# Reading a minibinder's interface with a Corynebacterium regulator

The target is a bacterial sensory transduction regulator from Corynebacterium, or possibly one domain of it.

Target sequence: MNPTPITLERVSAALAANGVDSEQLADYPILYAFLNGHELTVELRNELLQYCFVIQHLYWELPDDYHDFKNLDEVFAWVDTHNQPSNLLGNYSLDFADNEDGAFAAVNHTIPARVGITDEQLTALTGRIIADLTKRVEIMTTAFNWEEP

Starting binder: MRKDMTEEEVDKLKDRILKEFSDAMKAYDNGDKEKSRKEAFEAKLRLFKYLSENTGFSFEEIEDIVEMAARAIKRKMYRRKQKRLQQ

Structure prediction before any mutation:
């Protein structure tokens, strides 16, 4: 197949080739999947393709899981020290929910979508991104000894 | 622009949320946290589809509702477990 720009349909096929079932909701440019106990999203926006694993939700209201609130400054510091400028495959983030009910830790990888790529190349790239992001989820989960909710 | 649901519509939505998340709650009560997370993820997708098909809410409004529902269910599961552990 000739190299062509990335579409979410081609990404969905690449995910399936890696054993990952995904779903697009309505016509929104996001694929949702569940893999290794974590939510994976792949979003195509502004000619960028972003893979994102949600690592951990941190809820302020869960009683006496207050380790989550005490850990928040530590999570910020950890993210800051573990996002190396030379790391091209993924970056950790700590994002706040708009309703201020909590935060979530995630790890992301972004690539340009306009670059021509074959289906075989996209499948291989998707598999490598997923493997790297999965390892990064494990590193962070282990560092904080998080119980999965 | 879309927080103007009637009390009956809110109650109907709450009942739908409990229905969609029932498998996740059952898995959590059985101690299977990984299955509960998977079932909760799938419930979020089903609730999203329901709202998309049955309301005029925007994507962002639906995302907000779905995430709020998931958090409320998580709190409910946790509180139920704590009550059992106090025996």
């Amino acid at each position: 197949m000739n190299p062509t720009p990335i579409t979410l349909e081609r990404v969905s096929a690449a995910l399936a080739a890696n054993g990952v079932d995904s779903e697009q909701l309505a016509d929104y440019p996001i694929l949702y999947a569940f893999l290794n106990g974590h939510e994976l999203t792949v979003e195509l926006r502004n000619e960028l393709l972003q893979y994102c694993f949600v690592i951990q939700h941190l809820y302020w209201e869960l009683p006496d899981d207050y380790h989550d609130f005490k850990n928040l400054d530590e999570v910020f510091a950890w993210v800051d020290t573990h996002n190396q400028p030379s790391n091209l495959l993924g970056n950790y983030s700590l994002d706040f929910a708009d309703n201020e009910d909590g935060a979530f830790a995630a790890v992301n990888h972004t690539i340009p979508a306009r670059v021509g790529i074959t289906d075989e190349q996209l499948t291989a790239l998707t598999g490598r991104i997923i493997a790297d992001l999965t390892k990064r989820v494990e590193i962070m989960t282990t560092a904080f000894n998080w119980e999965e909710p | 622009m879309r927080k103007d649901m009637t009390e009956e519509e809110v109650d109907k939505l709450k009942d739908r949320i409990l229905k969609e998340f029932s498998d996740a709650m059952k898995a959590y009560d059985n101690g299977d946290k990984e299955k509960s997370r998977k079932e909760a993820f799938e419930a979020k997708l089903r609730l999203f589809k329901y709202l998309s098909e049955n309301t005029g809410f925007s994507f962002e409004e639906i995302e907000d509702i779905v995430e709020m529902a998931a958090r409320a269910i998580k709190r409910k599961m946790y509180r139920r477990k704590q009550k059992r552990l106090q025996q």

Every structure and change in binding described here is predicted by computation, not measured.

## The binder's Arg71 and aromatic side chains

Problem: Arg71, on the binder's helix 3, packs on target Tyr59 and forms a salt bridge with Asp101. Is the mutation R71H predicted to strengthen the binder's hold?

Solution: No, predicted binding stays roughly where it was, and the starting design remains the incumbent, the best so far. His71 only grazes target Glu61, suggesting that the salt bridge is dispensable here.

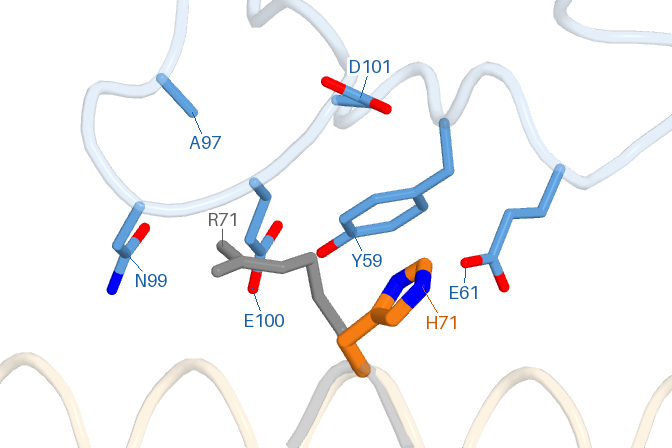
R71H near target Tyr59, Glu61 and Asp101, with the old side chain gray, the new one orange and target residues blue. Dashes in these pictures mark polar contacts in a single prediction; only those that persist from model to model count as bonds in the text.

Problem: Binder Phe41, on helix 2, rests against target Tyr32, Ala33, Phe34 and Glu39. In the model, does F41M tighten or loosen the complex?

Solution: It loosens the modelled complex greatly, leaving no reliable placement for the binder. Flexible methionine probably cannot replace a flat ring against these strand residues.

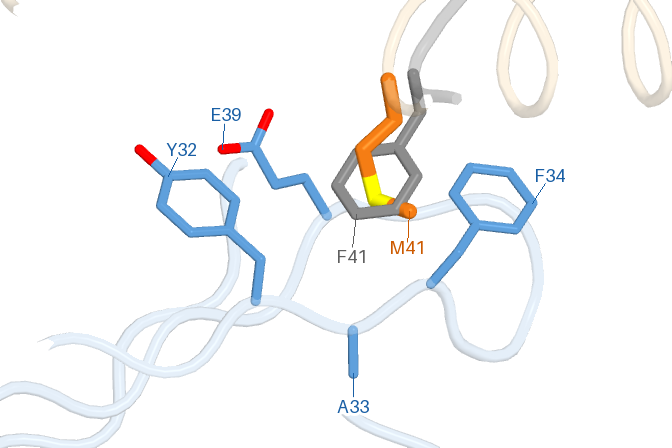
F41M beside target Tyr32, Ala33, Phe34 and Glu39.

Problem: Binder Tyr78, on helix 3, packs on target Pro63. True or false: Y78F strengthens predicted binding.

Solution: False; predicted binding is essentially unchanged. Phe78 makes no lasting contact, so the hydroxyl and the touch on Pro63 apparently contribute little.

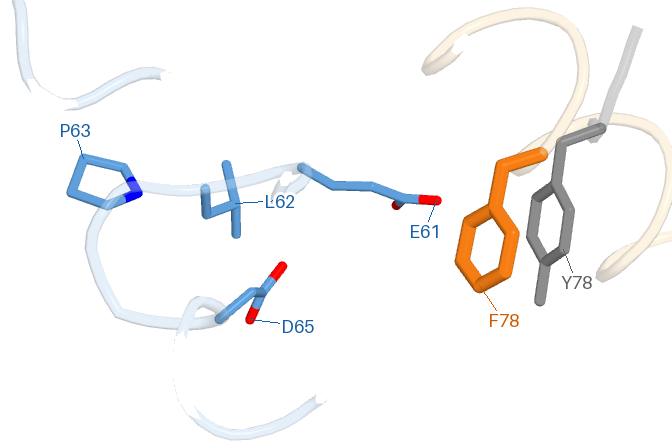
Y78F near target Leu62 and Pro63.

## Along the binder's helix 2

Problem: Binder Lys38 lies against target Phe34. In which direction does K38I push predicted binding?

Solution: Downward. Ile38 still packs on Phe34, so the contacts do not explain the decline. Lysine's charge may suit this acidic target better.

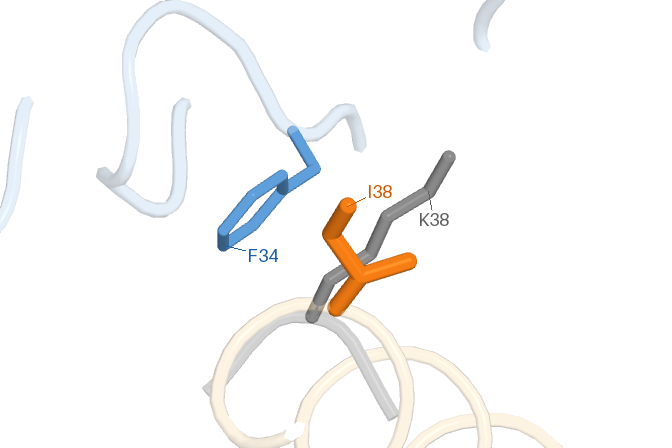
K38I beside target Phe34.

Problem: Binder Phe41 still covers target Tyr32, Ala33, Phe34 and Glu39. Does F41I strengthen the modelled hold?

Solution: No, predicted binding gets far weaker, and the model cannot settle on an arrangement. Since neither isoleucine nor methionine serves, the site seems to need aromatic shape as well as hydrophobicity.

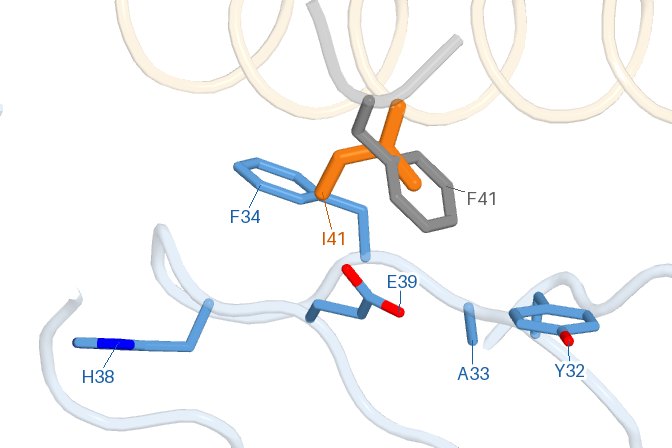
F41I laid onto the earlier design's pose, with target Tyr32, Phe34 and Glu39.

Problem: On helix 3, binder Arg71 retains its contacts with target Tyr59 and Asp101. In the model, does R71A tighten or loosen the complex?

Solution: Neither; the modelled complex holds about as well. Ala71 packs on target Glu100. As with histidine, giving up the salt bridge appears to cost little.

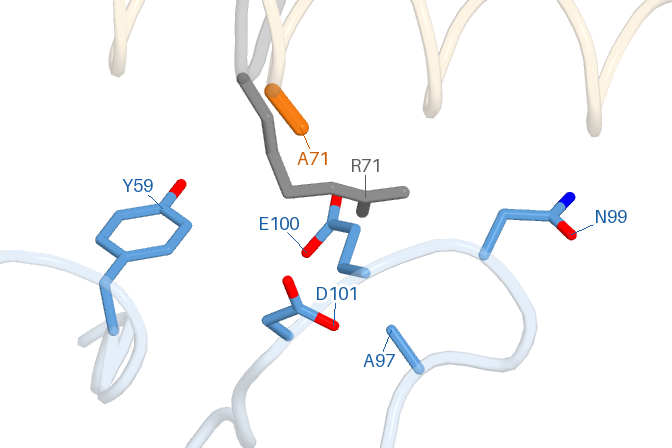
R71A near target Tyr59, Glu100 and Asp101.

Problem: Binder Glu34, on helix 2, has no persistent contact with the target. True or false: E34H improves predicted binding.

Solution: False; predicted binding gets much weaker, and the binder's position becomes uncertain. No direct contact accounts for this. Glutamate might help stabilize the binder's own helix.

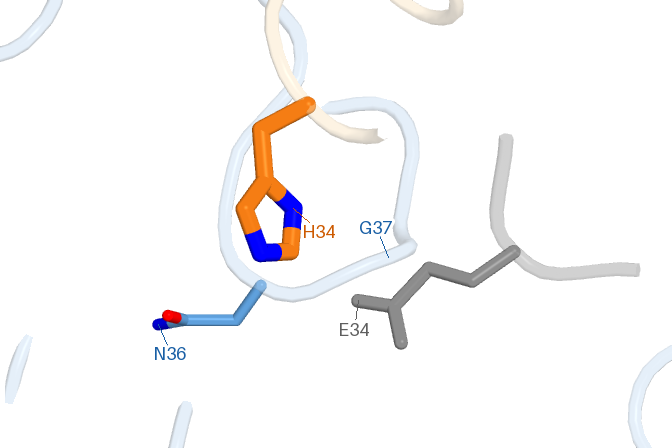
E34H overlaid on the earlier design's pose, near target Asn36 and Gly37.

Problem: Binder Ser52, on helix 2, just brushes target Ala26. Which way does S52K move predicted binding?

Solution: Sharply upward, and this variant becomes the incumbent. Lys52 packs on target Ala26 and hydrogen-bonds to target Tyr28, probably because its length lets it reach a loop that serine hardly can. Elsewhere, the binder's own Tyr28 gains a hydrogen bond to target Glu148, and binder Arg37 gains one to the backbone of target Glu147.

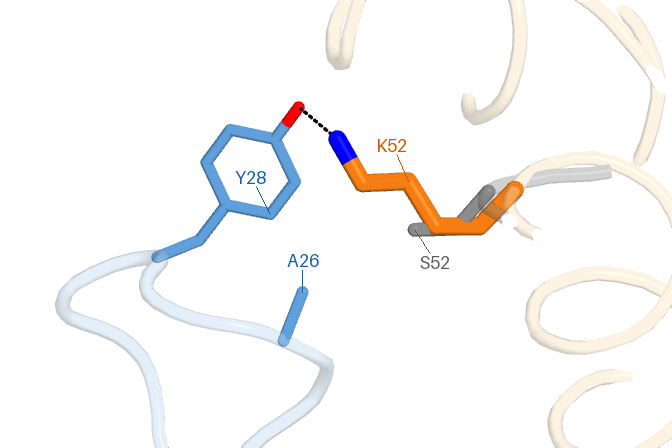
S52K beside target Ala26 and Tyr28.

## The binder's helix 3

Problem: With Lys52 in place, binder Arg71 packs only on target Tyr59. Is R71H expected to strengthen binding in this setting?

Solution: No, predicted binding gets weaker. His71 keeps the Tyr59 contact, but binder Tyr28 comes off target Pro149. The same mutation was neutral earlier, so its cost may be indirect and depend on how the binder sits.

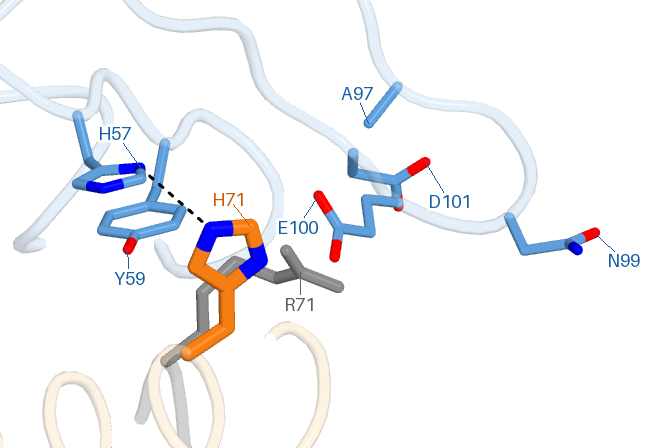
R71H near target His57, Tyr59 and Asp101.

Problem: Binder Arg79 makes only glancing contact with target Leu62. In the model, does R79T tighten or loosen the complex?

Solution: It loosens the modelled complex. Thr79 has no steady partner, and binder Phe59 loses its backbone hydrogen bond to target Tyr28. Arginine's reach or charge may help position the helix.

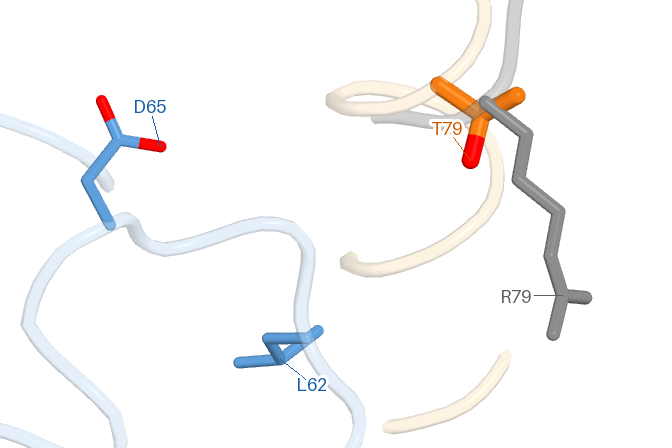
R79T near target Leu62 and Asp65.

Problem: Binder Asp64 has no regular contact with the target in the incumbent. True or false: D64E strengthens predicted binding.

Solution: False; predicted binding hardly changes. Glu64 also finds no partner, and keeping the same charge presumably leaves the target little to respond to.

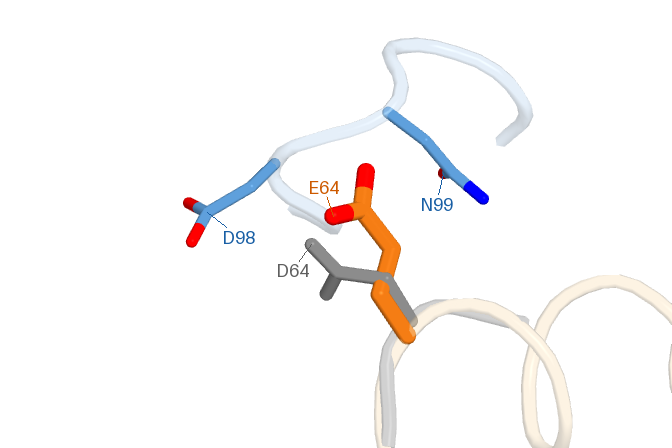
D64E near target Asp98 and Asn99.

Problem: Binder Arg79 still skims target Leu62. In which direction does R79P push predicted binding?

Solution: Downward. Pro79 makes no stable contact. Binder Arg80 gains a salt bridge with target Asp65, but binder Arg75 leaves Leu62, and the hydrogen bonds to target Glu147 and Glu148 disappear. Proline can distort a helix, though the threonine result suggests that losing arginine is itself costly.

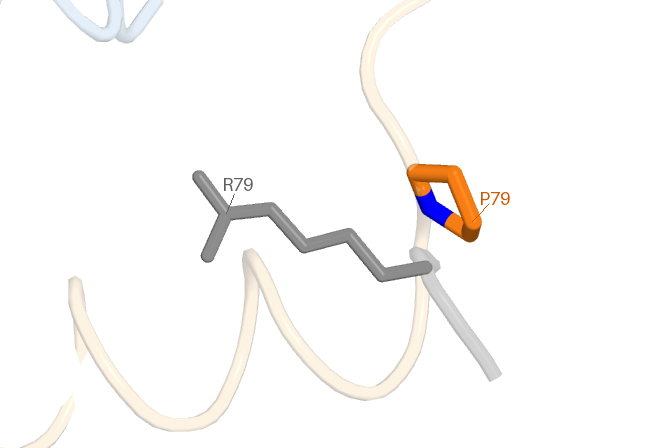
R79P, with the old binder laid onto the new pose and no target residue close enough to draw.

## The target's Glu39, Asp27 loop and C-terminal tail

Problem: Binder Lys44, on helix 2, forms a salt bridge with target Glu39. Does K44Q strengthen the predicted hold?

Solution: No, predicted binding gets far weaker. Neutral Gln44 has no consistent contact. Binder Arg37 trades its backbone partner from target Glu147 to Gly37, while binder Tyr28 and Lys33 lose their bonds to target Glu148. The salt bridge probably anchors helix 2 and so supports these distant contacts.

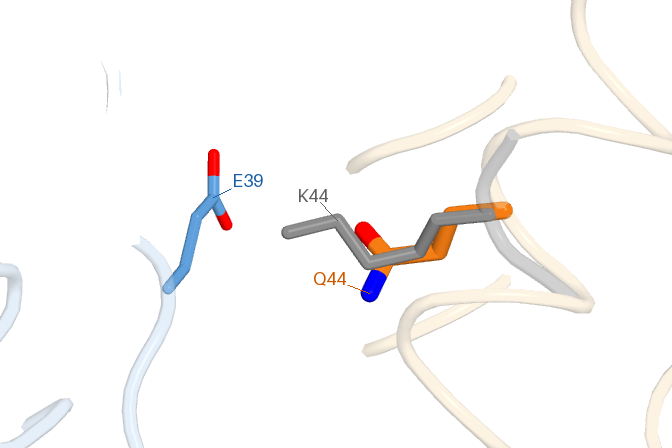
K44Q beside target Glu39.

Problem: Binder Phe59, on helix 3, packs on target Tyr28 and Ile30, and its backbone hydrogen-bonds to that tyrosine. In the model, does F59E tighten or loosen the complex?

Solution: It tightens the modelled complex, and the variant becomes the incumbent, carrying Lys52 forward. Glu59 packs on target Asp27 and Tyr28 and hydrogen-bonds to the backbone of both. A carboxylate suits exposed backbone amides, which may outweigh repulsion from Asp27.

Other contacts rearrange and may contribute too. Binder Tyr28 and Lys33 leave target Glu148 for the backbones of Glu147 and Trp146, respectively, and binder Arg37 switches from Glu147 to target Gln56.

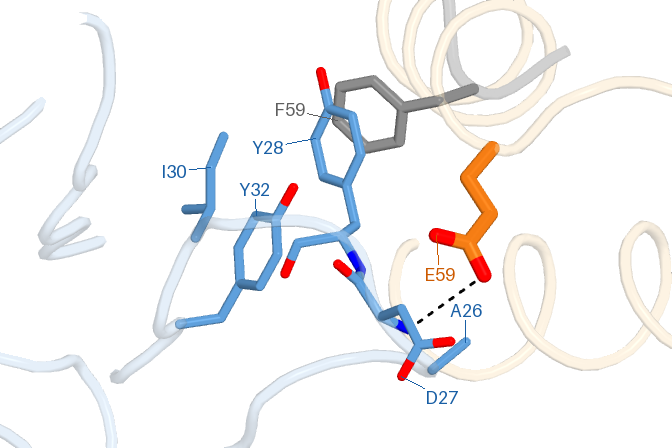
F59E beside target Asp27, Tyr28 and Ile30.

Problem: Binder Tyr78 now packs on the target's tail, at Glu147, Glu148 and Pro149. True or false: Y78S strengthens predicted binding.

Solution: False; predicted binding falls steeply. Ser78 scarcely reaches target Tyr59, and the newly gained hydrogen bonds to target Trp146, Glu147 and Gln56 vanish. A large ring likely holds the tail in place. Phenylalanine, tolerated earlier, kept that ring, though it was tried before this packing arose.

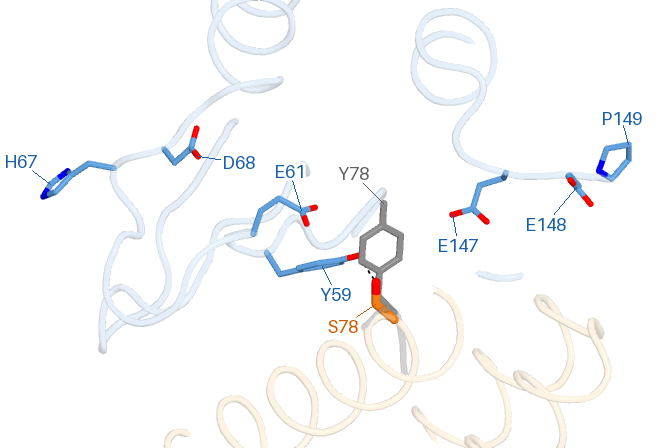
Y78S near target Tyr59, Glu147, Glu148 and Pro149.

Problem: Binder Arg37, on helix 2, packs on target Phe34 and hydrogen-bonds to His38, Gln56 and the backbone of Ile55. Which way does R37N push predicted binding?

Solution: Nowhere; predicted binding stays about level. Asn37 keeps only the Phe34 packing, and binder Tyr28 and Lys33 lose their backbone bonds to the tail, with Tyr28 also leaving Pro149. New contacts may compensate: Lys33 forms a salt bridge with target Glu147, and binder Arg71 hydrogen-bonds to target His57 and the backbone of Leu58.

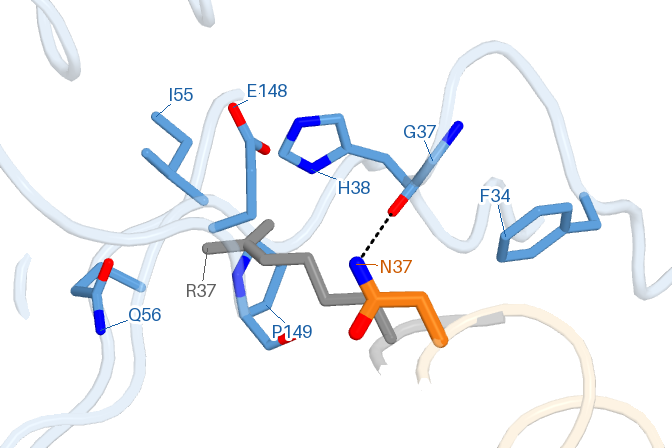
R37N near target Phe34, His38, Ile55 and Gln56.

Problem: Binder Lys44 remains paired with target Glu39. Is K44F predicted to strengthen the binder's hold?

Solution: No, predicted binding gets far weaker, with no dependable docking arrangement. Phenylalanine, like glutamine, lacks a positive charge, which points to the salt bridge as the feature that matters.

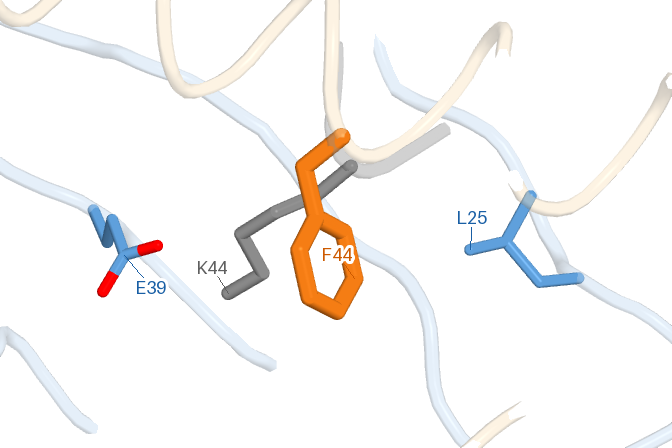
K44F near target Leu25 and Glu39.

## The whole interface

The best design overall carries S52K+F59E. It is predicted to bind far better than the start, with a confidently modelled interface.

Final binder: MRKDMTEEEVDKLKDRILKEFSDAMKAYDNGDKEKSRKEAFEAKLRLFKYLKENTGFSEEEIEDIVEMAARAIKRKMYRRKQKRLQQ

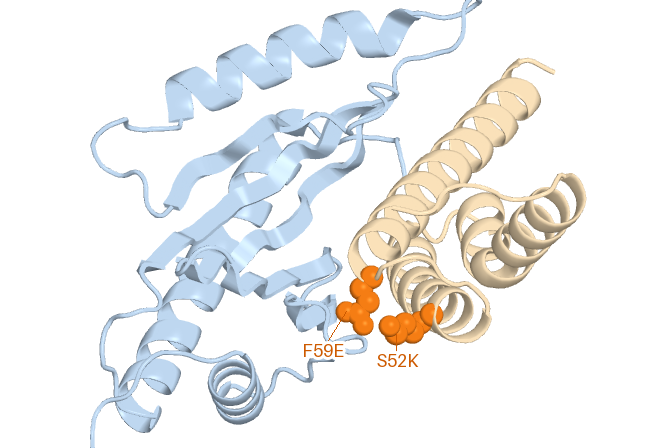
The final complex, with the target pale blue, the binder pale orange and side chains that differ from the start as orange spheres.

The predictions favor two anchors on the binder's helix 2: an aromatic ring at 41 against target Tyr32, Ala33 and Phe34, and a positive side chain at 44 facing target Glu39. Binder Leu45, Phe48 and Lys49 extend this surface toward target Leu25 and Glu23, but are untested.

Near the target's Ala26–Tyr28 loop, the model prefers lysine at binder position 52 and glutamate at 59, where it can bond to the backbone. Lys52 keeps no steady contact in the final complex, so its continuing role is uncertain. Against the target's tail, the predictions favor a large ring at binder position 78.

They also favor keeping binder Glu34, Lys38, Arg79 and, once Lys52 is present, Arg71, while positions 37 and 64 tolerate the replacements tried. The changes to avoid most, by these predictions, are a nonaromatic residue at 41, a neutral one at 44, a small one at 78 and histidine at 34.